The binder covers a largely helical surface of a bacterial PadR family DNA-binding transcriptional regulator. Leucines, alanines and a phenylalanine form a nonpolar patch, bordered by histidines, a tyrosine, several arginines and the acidic C-terminal tail.

The target sequence is: MREFLRGAVRLHILHHAAEQEIHGAWMTEELARHGYAISPGTLYPTLHRLEAEGLLTSEQRTVDGRVRRVYRATEAGRAALAEDRRALAELARELLPDLD

The starting design, an 80-residue minibinder with three helices, is: MSIRERFLNAVADGKAVNPPESLRLLYGLVSTELMIMAYEEELRQSSDSGRRRYLISMLDENSKRAAYLKRRLREIMARQ

Predicted complex (target, then binder):
Amino acid sequence: MREFLRGAVRLHILHHAAEQEIHGAWMTEELARHGYAISPGTLYPTLHRLEAEGLLTSEQRTVDGRVRRVYRATEAGRAALAEDRRALAELARELLPDLD
Amino acid sequence: MSIRERFLNAVADGKAVNPPESLRLLYGLVSTELMIMAYEEELRQSSDSGRRRYLISMLDENSKRAAYLKRRLREIMARQ
């Protein structure tokens, strides 16, 4: 279960980072909006791990007078997202036979 | 091809309608169902009354969340 929840967080991070630049505070609020109670103690190490794996890149930026670390997906990150989408669809076919 | 299969193929291919919402709802539902399965398994093995009360509460909360997510996801699927 714990490893699957980390996969869920990874998928959401990659999805949003592929669409736009994201920062940790925004991502925390976004996950909570969808019922994912994830602590900063789990989210920030995940962001760092994804960057170390080459799936995200980051830079510090001043936004509205605040210094923030913003992340975006790399080409490898977009490829990983595509694999994750396929895996999610396959799992859903197995777990949700009565969805329609 | 069913509406469900058409939608899941679209998700897999990155072509779902409103991808942030579709992905969010689908992943949320899948993970909620997996959490229910894990709580059900633990409840079958638990004898401690406090732990059992906690697990029953978690199952109730997650079952309601799953039902909500299914409803929302069906609305999205209808637009695909």

All contacts and outcomes here come from computed structures evaluated at the interface, and none has been measured. Each mutant is compared with the baseline, the best design up to that point.

Changing serine 31 to methionine, in the binder's second helix, leaves predicted binding about the same. Serine touches target Phe4 and hydrogen-bonds to target Tyr36, while methionine keeps only the Phe4 contact. That hydrogen bond seems dispensable, or else the added nonpolar surface makes up for it.

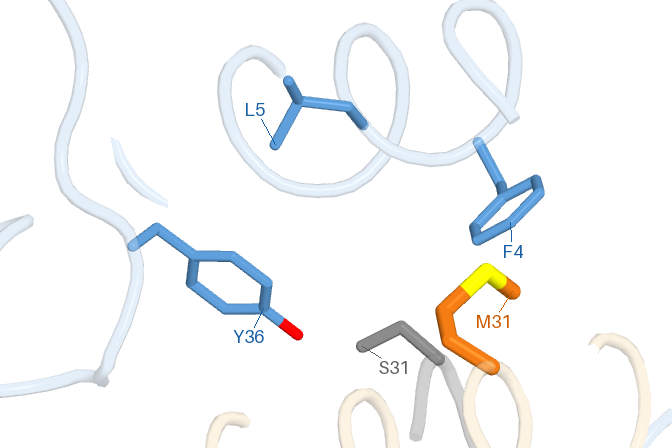
Serine 31 to methionine, with the old side chain gray, the new one orange, and target Phe4, Leu5 and Tyr36 blue. In every panel, a dashed line is a polar contact in that particular model; the text follows the consensus of the predictions, so the two can differ.

In the first helix, arginine 4 to alanine makes no real difference to the modelled interaction. Arginine hydrogen-bonds to the backbone of target Arg93 and lies along the target's Pro97, Leu99 and Asp100. Alanine retains the Leu99 contact and a bond from its own backbone to Asp100, which may be enough.

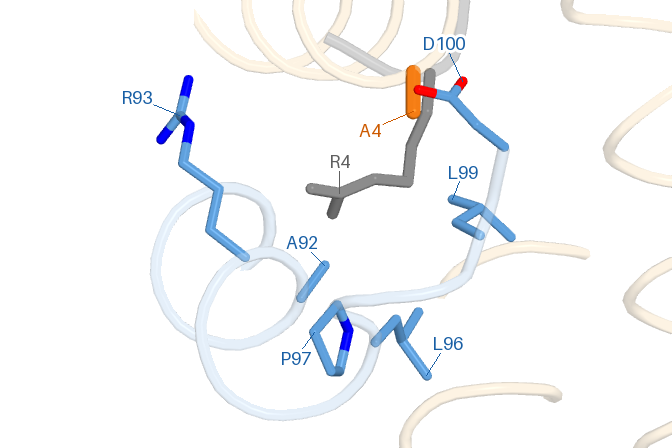
Arginine 4 to alanine, with target Arg93, Pro97, Leu99 and Asp100.

Proline 19 to isoleucine, early in the second helix, gives a comparable predicted binder. Isoleucine rests against target His15, which proline only grazes, and the backbone of binder Ala12 gains a hydrogen bond to target Arg85. These additions bring no evident benefit.

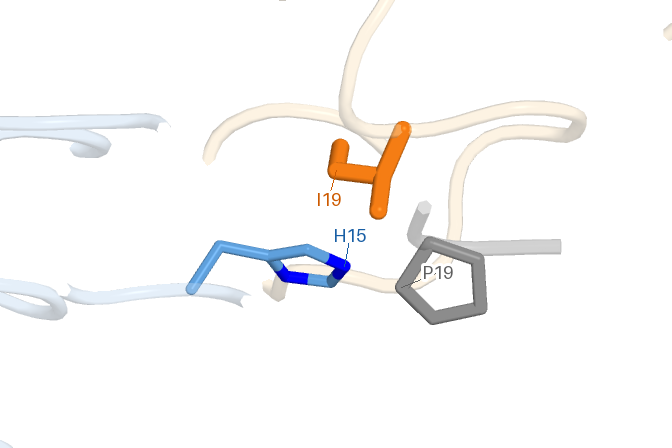
Proline 19 to isoleucine, beside target His15.

With tyrosine 27 to tryptophan, in the same helix, predicted binding holds steady. Both rings sit against the target's Phe4, Gly7, Ala8, Leu11 and Leu88, and tryptophan adds a hydrogen bond to the Phe4 backbone. The site appears to accommodate a larger ring without rewarding it.

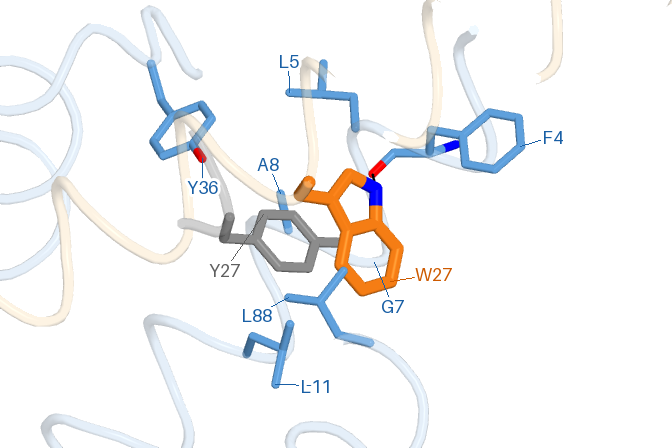
Tyrosine 27 to tryptophan, among target Phe4, Gly7, Ala8, Leu11 and Leu88.

Next door, leucine 26 to phenylalanine is predicted to impair binding severely. Leucine fits against target Leu88 and Ala92, whereas the mutant cannot be placed on the target with confidence. A rigid ring is probably too bulky for this close approach between helices.

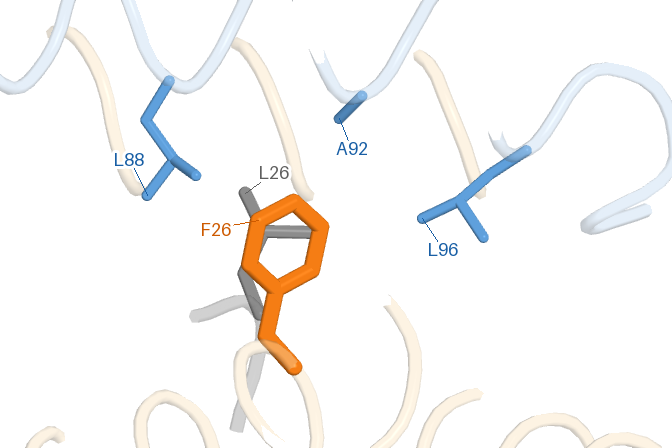
Leucine 26 to phenylalanine, with target Leu88, Ala92 and Leu96.

Changing lysine 70 to arginine, in the third helix, leaves the modelled interaction much as it was. Lysine only skims target Asp98 and Leu99. Arginine keeps the positive charge and stays just as peripheral, although it also brushes target Leu96.

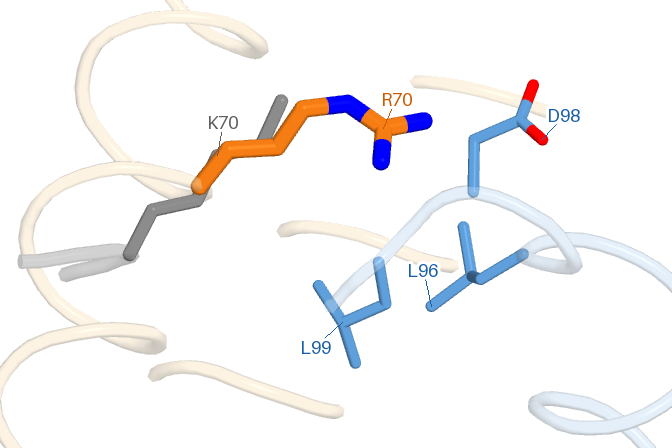
Lysine 70 to arginine, near target Leu96, Asp98 and Leu99.

Leucine 8 to glutamate, in the first helix, produces a far poorer predicted binder. Leucine lies against target Ala92 and Arg93, and no reliable complex emerges with glutamate. Even with an arginine nearby, the likely problem is the cost of stripping water from a carboxylate where a nonpolar side chain used to fit.

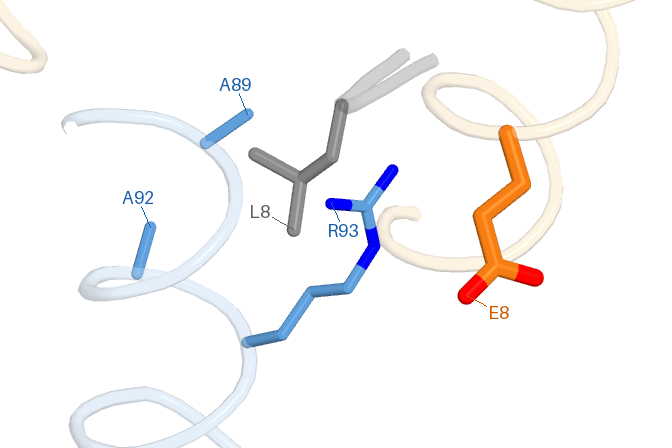
Leucine 8 to glutamate, overlaid on the earlier design's pose, with target Ala89, Ala92 and Arg93.

When methionine 77 changes to glycine, late in the third helix, the modelled interaction gets weaker. Methionine leans on target Leu99 and Asp100, while glycine makes no lasting contact. Lost packing against the tail is a plausible cause, and glycine may also loosen the helix.

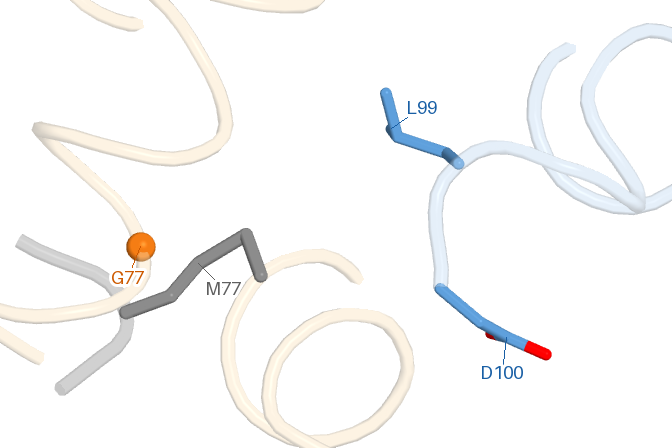
Methionine 77 to glycine, beside target Leu99 and Asp100.

Leucine 23 to lysine, in the second helix, is predicted to impair binding greatly. Leucine contacts target His15, with the target's Leu11, Arg85 and Leu88 nearby. The mutant's placement is uncertain, but a positive charge would plausibly be unwelcome in a partly nonpolar site beside an arginine.

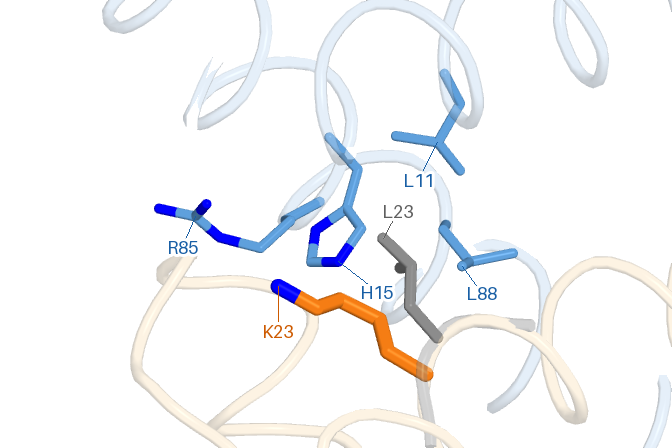
Leucine 23 to lysine, overlaid on the earlier design's pose, with target Leu11, His15, Arg85 and Leu88.

Alanine 12 to glutamate, in the first helix, has little effect on predicted binding. Glutamate keeps alanine's contact with target Arg86, forms salt bridges to it and to target Arg93, and bonds through its backbone to target Arg85. Exposed ion pairs often gain little over hydration, which may apply here. The starting design is still the baseline.

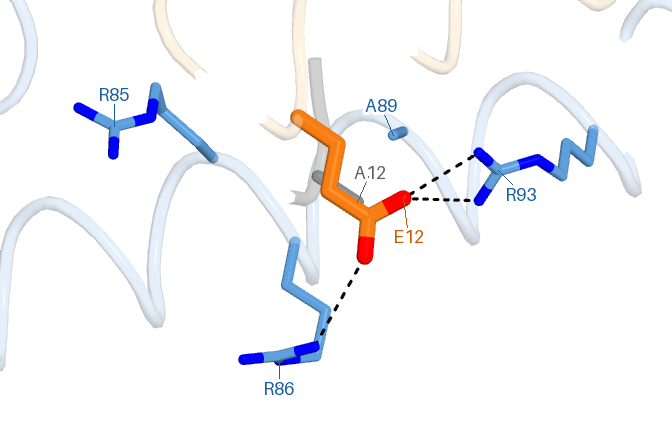
Alanine 12 to glutamate, among target Arg85, Arg86 and Arg93.

With arginine 24 to tyrosine, in the second helix, the modelled interaction gets stronger. Arginine touches only target His34, whereas tyrosine reaches the target's His12, Leu31, His34 and Tyr36. Binder Lys70 also settles against target Leu99. A flat, uncharged ring seems to suit this aromatic cluster, and the mutant becomes the baseline.

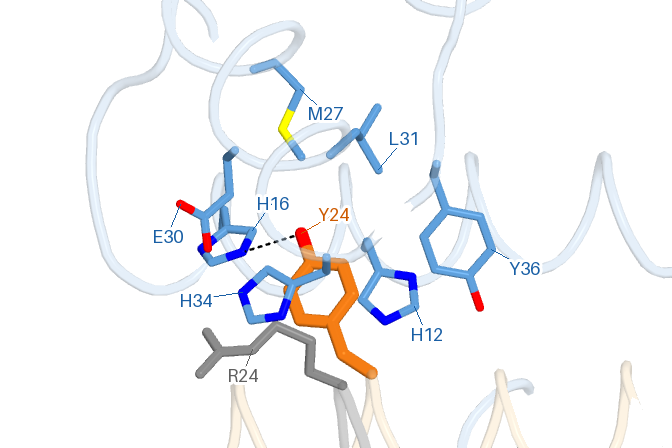
Arginine 24 to tyrosine, with target His12, Leu31, His34 and Tyr36.

On that background, serine 31 to isoleucine is predicted to improve binding, and it is carried forward. Both residues contact target Phe4. Binder Tyr24 gains a backbone hydrogen bond to target Tyr36, while binder Tyr27 loses its contacts with Phe4 and binder Val11 loses a backbone bond to target Arg85. The branched side chain may cover Phe4 more snugly. Methionine gave no gain, so shape may matter as well as hydrophobicity, although that mutant also lacked Tyr24.

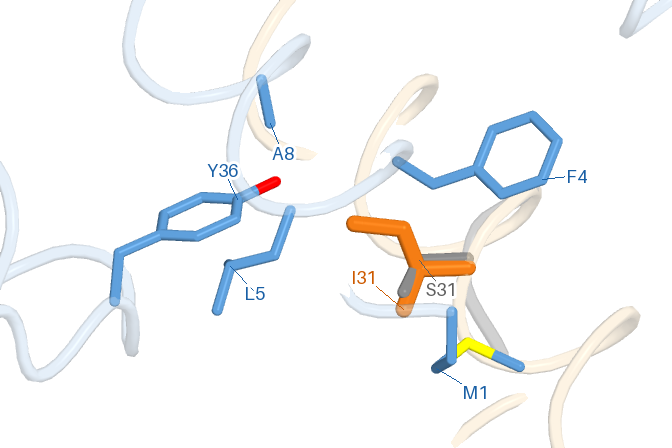
Serine 31 to isoleucine, with target Phe4, Leu5 and Tyr36.

Tyrosine 27 to serine yields about as good a predicted binder as the baseline. Serine gives up the target's Gly7, Ala8 and Leu11, keeps Leu88, and hydrogen-bonds to His12 and Tyr36. Binder Tyr24 loses its backbone bonds to those same two residues, while binder Ile31 picks up Tyr36. Gains and losses apparently cancel, and tyrosine stays.

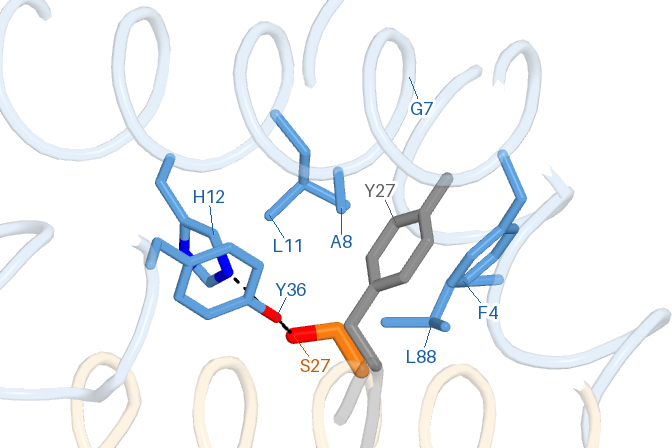
Tyrosine 27 to serine, with target Ala8, Leu11, His12, Tyr36 and Leu88.

Changing proline 20 to threonine, early in the second helix, gives a better predicted binder and a new baseline. Proline rests on target His16, while threonine both touches and hydrogen-bonds to target His15. Binder Leu23 now reaches target Arg85, and binder Tyr24 trades its backbone bonds to target His12 and Tyr36 for contacts with target His16 and Glu30. Binder Arg74 loses its packing against target Leu99. The benefit could come from the new hydrogen bond or from the local resettling.

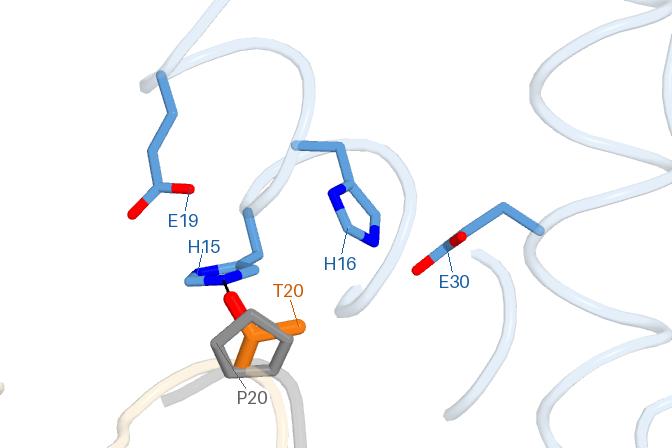
Proline 20 to threonine, near target His15, His16, Glu19 and Glu30.

Further along that helix, glycine 28 to serine leaves predicted binding essentially unchanged and is not kept. Glycine already bonds to target Tyr36 through its backbone, so serine's hydrogen bond to Tyr36 recruits no new partner. Binder Tyr24 also slips away from target His16 and Glu30.

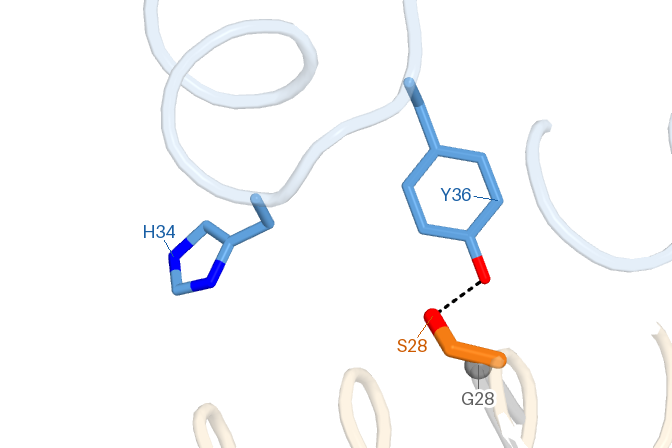
Glycine 28 to serine, beside target His34 and Tyr36.

Tyrosine 27 to serine, now in a binder carrying Thr20, is again neutral for predicted binding. Serine keeps target Leu88 and exchanges the ring's other contacts for hydrogen bonds to target His12 and Tyr36. Binder Val30, Leu34 and Lys70 gain contacts with target Phe4, Met1 and Leu99 respectively, and binder Tyr24 loses its packing with target His16. The baseline keeps its tyrosine.

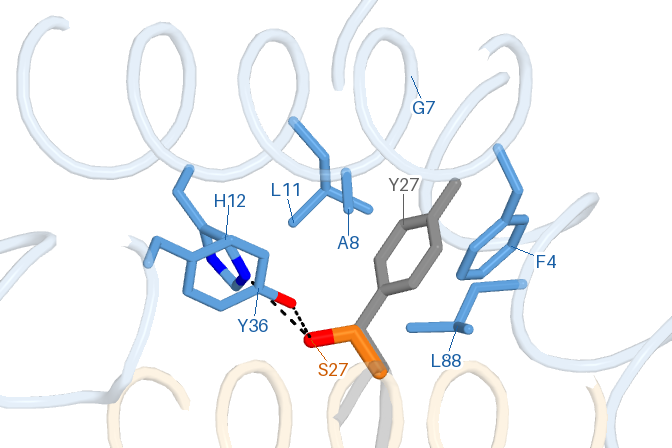
Tyrosine 27 to serine, among target Phe4, Leu11, His12, Tyr36 and Leu88.

With leucine 26 to tryptophan, the modelled interaction gets much weaker. Tryptophan keeps the target's Leu88 and Ala92 and extends to Leu96 and Leu99, and binder Glu5 gains packing against target Arg93. However, binder Arg4 loses hydrogen bonds to target Arg93 and Asp100, and binder Tyr24 no longer rests on target His16. As with phenylalanine, bulk seems to disturb the surrounding fit.

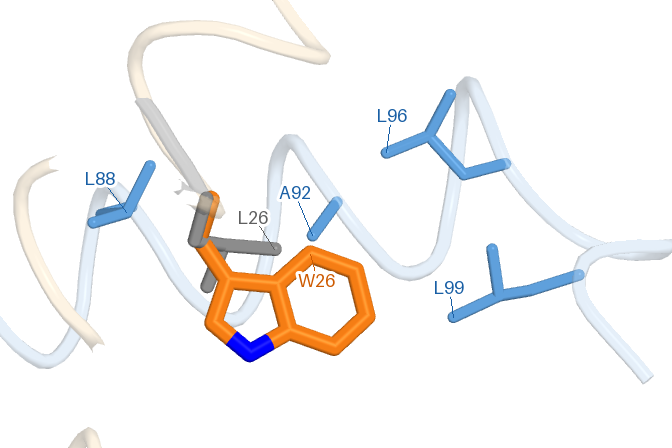
Leucine 26 to tryptophan, with target Leu88, Ala92, Leu96 and Leu99.

Alanine 67 to glutamate, in the third helix, leaves predicted binding where it was. Neither residue makes a persistent contact with the target, and alanine stays.

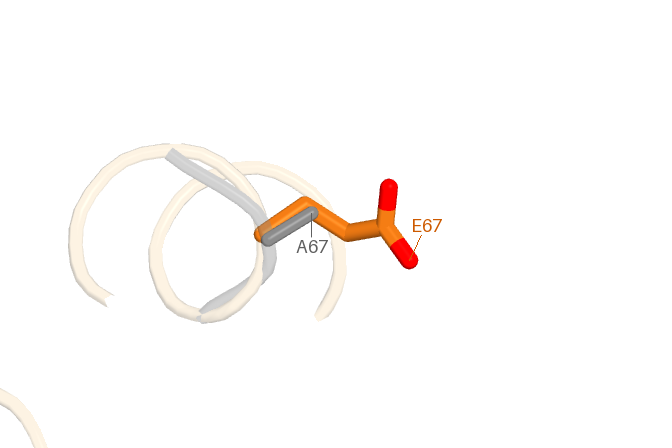
Alanine 67 to glutamate, with no target residue close enough to draw.

The best design in the series combines arginine 24 to tyrosine, serine 31 to isoleucine and proline 20 to threonine. It is a far better predicted binder than the start, and its interface is modelled with confidence.

Its sequence is: MSIRERFLNAVADGKAVNPTESLYLLYGLVITELMIMAYEEELRQSSDSGRRRYLISMLDENSKRAAYLKRRLREIMARQ

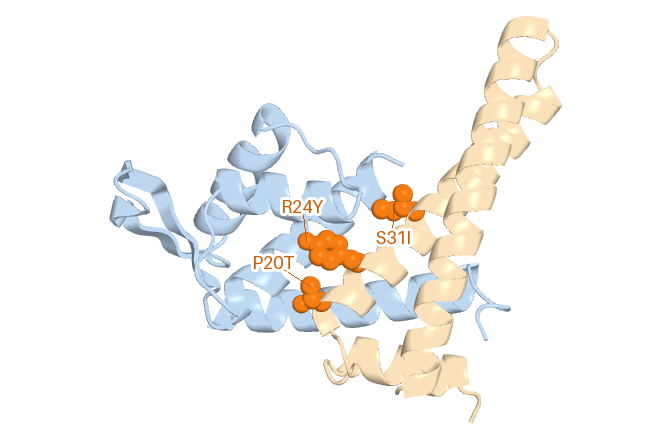
The whole final complex, with the target pale blue, the binder pale orange and the side chains that differ from the start as orange spheres.

Against this target, the predictions favor a closely fitted nonpolar core: binder Leu8 against target Ala92 and Arg93, binder Leu23 against target Leu11, His15 and Arg85, and binder Leu26 against target Leu88 and Ala92. Around it, they favor an aromatic ring at binder position 24 among the target's histidines and Tyr36, a branched nonpolar residue at 31 over target Phe4, and a small hydrogen-bonding residue at 20 beside target His15. Position 77 benefits from a side chain that reaches the target's tail, as methionine does.

Binder position 27 accepts either a large ring or a hydrogen-bonding serine, and extra salt bridges from position 12 bring no predicted gain. The changes to avoid, on these predictions, are glutamate at 8, lysine at 23, aromatic bulk at 26 and removal of the side chain at 77.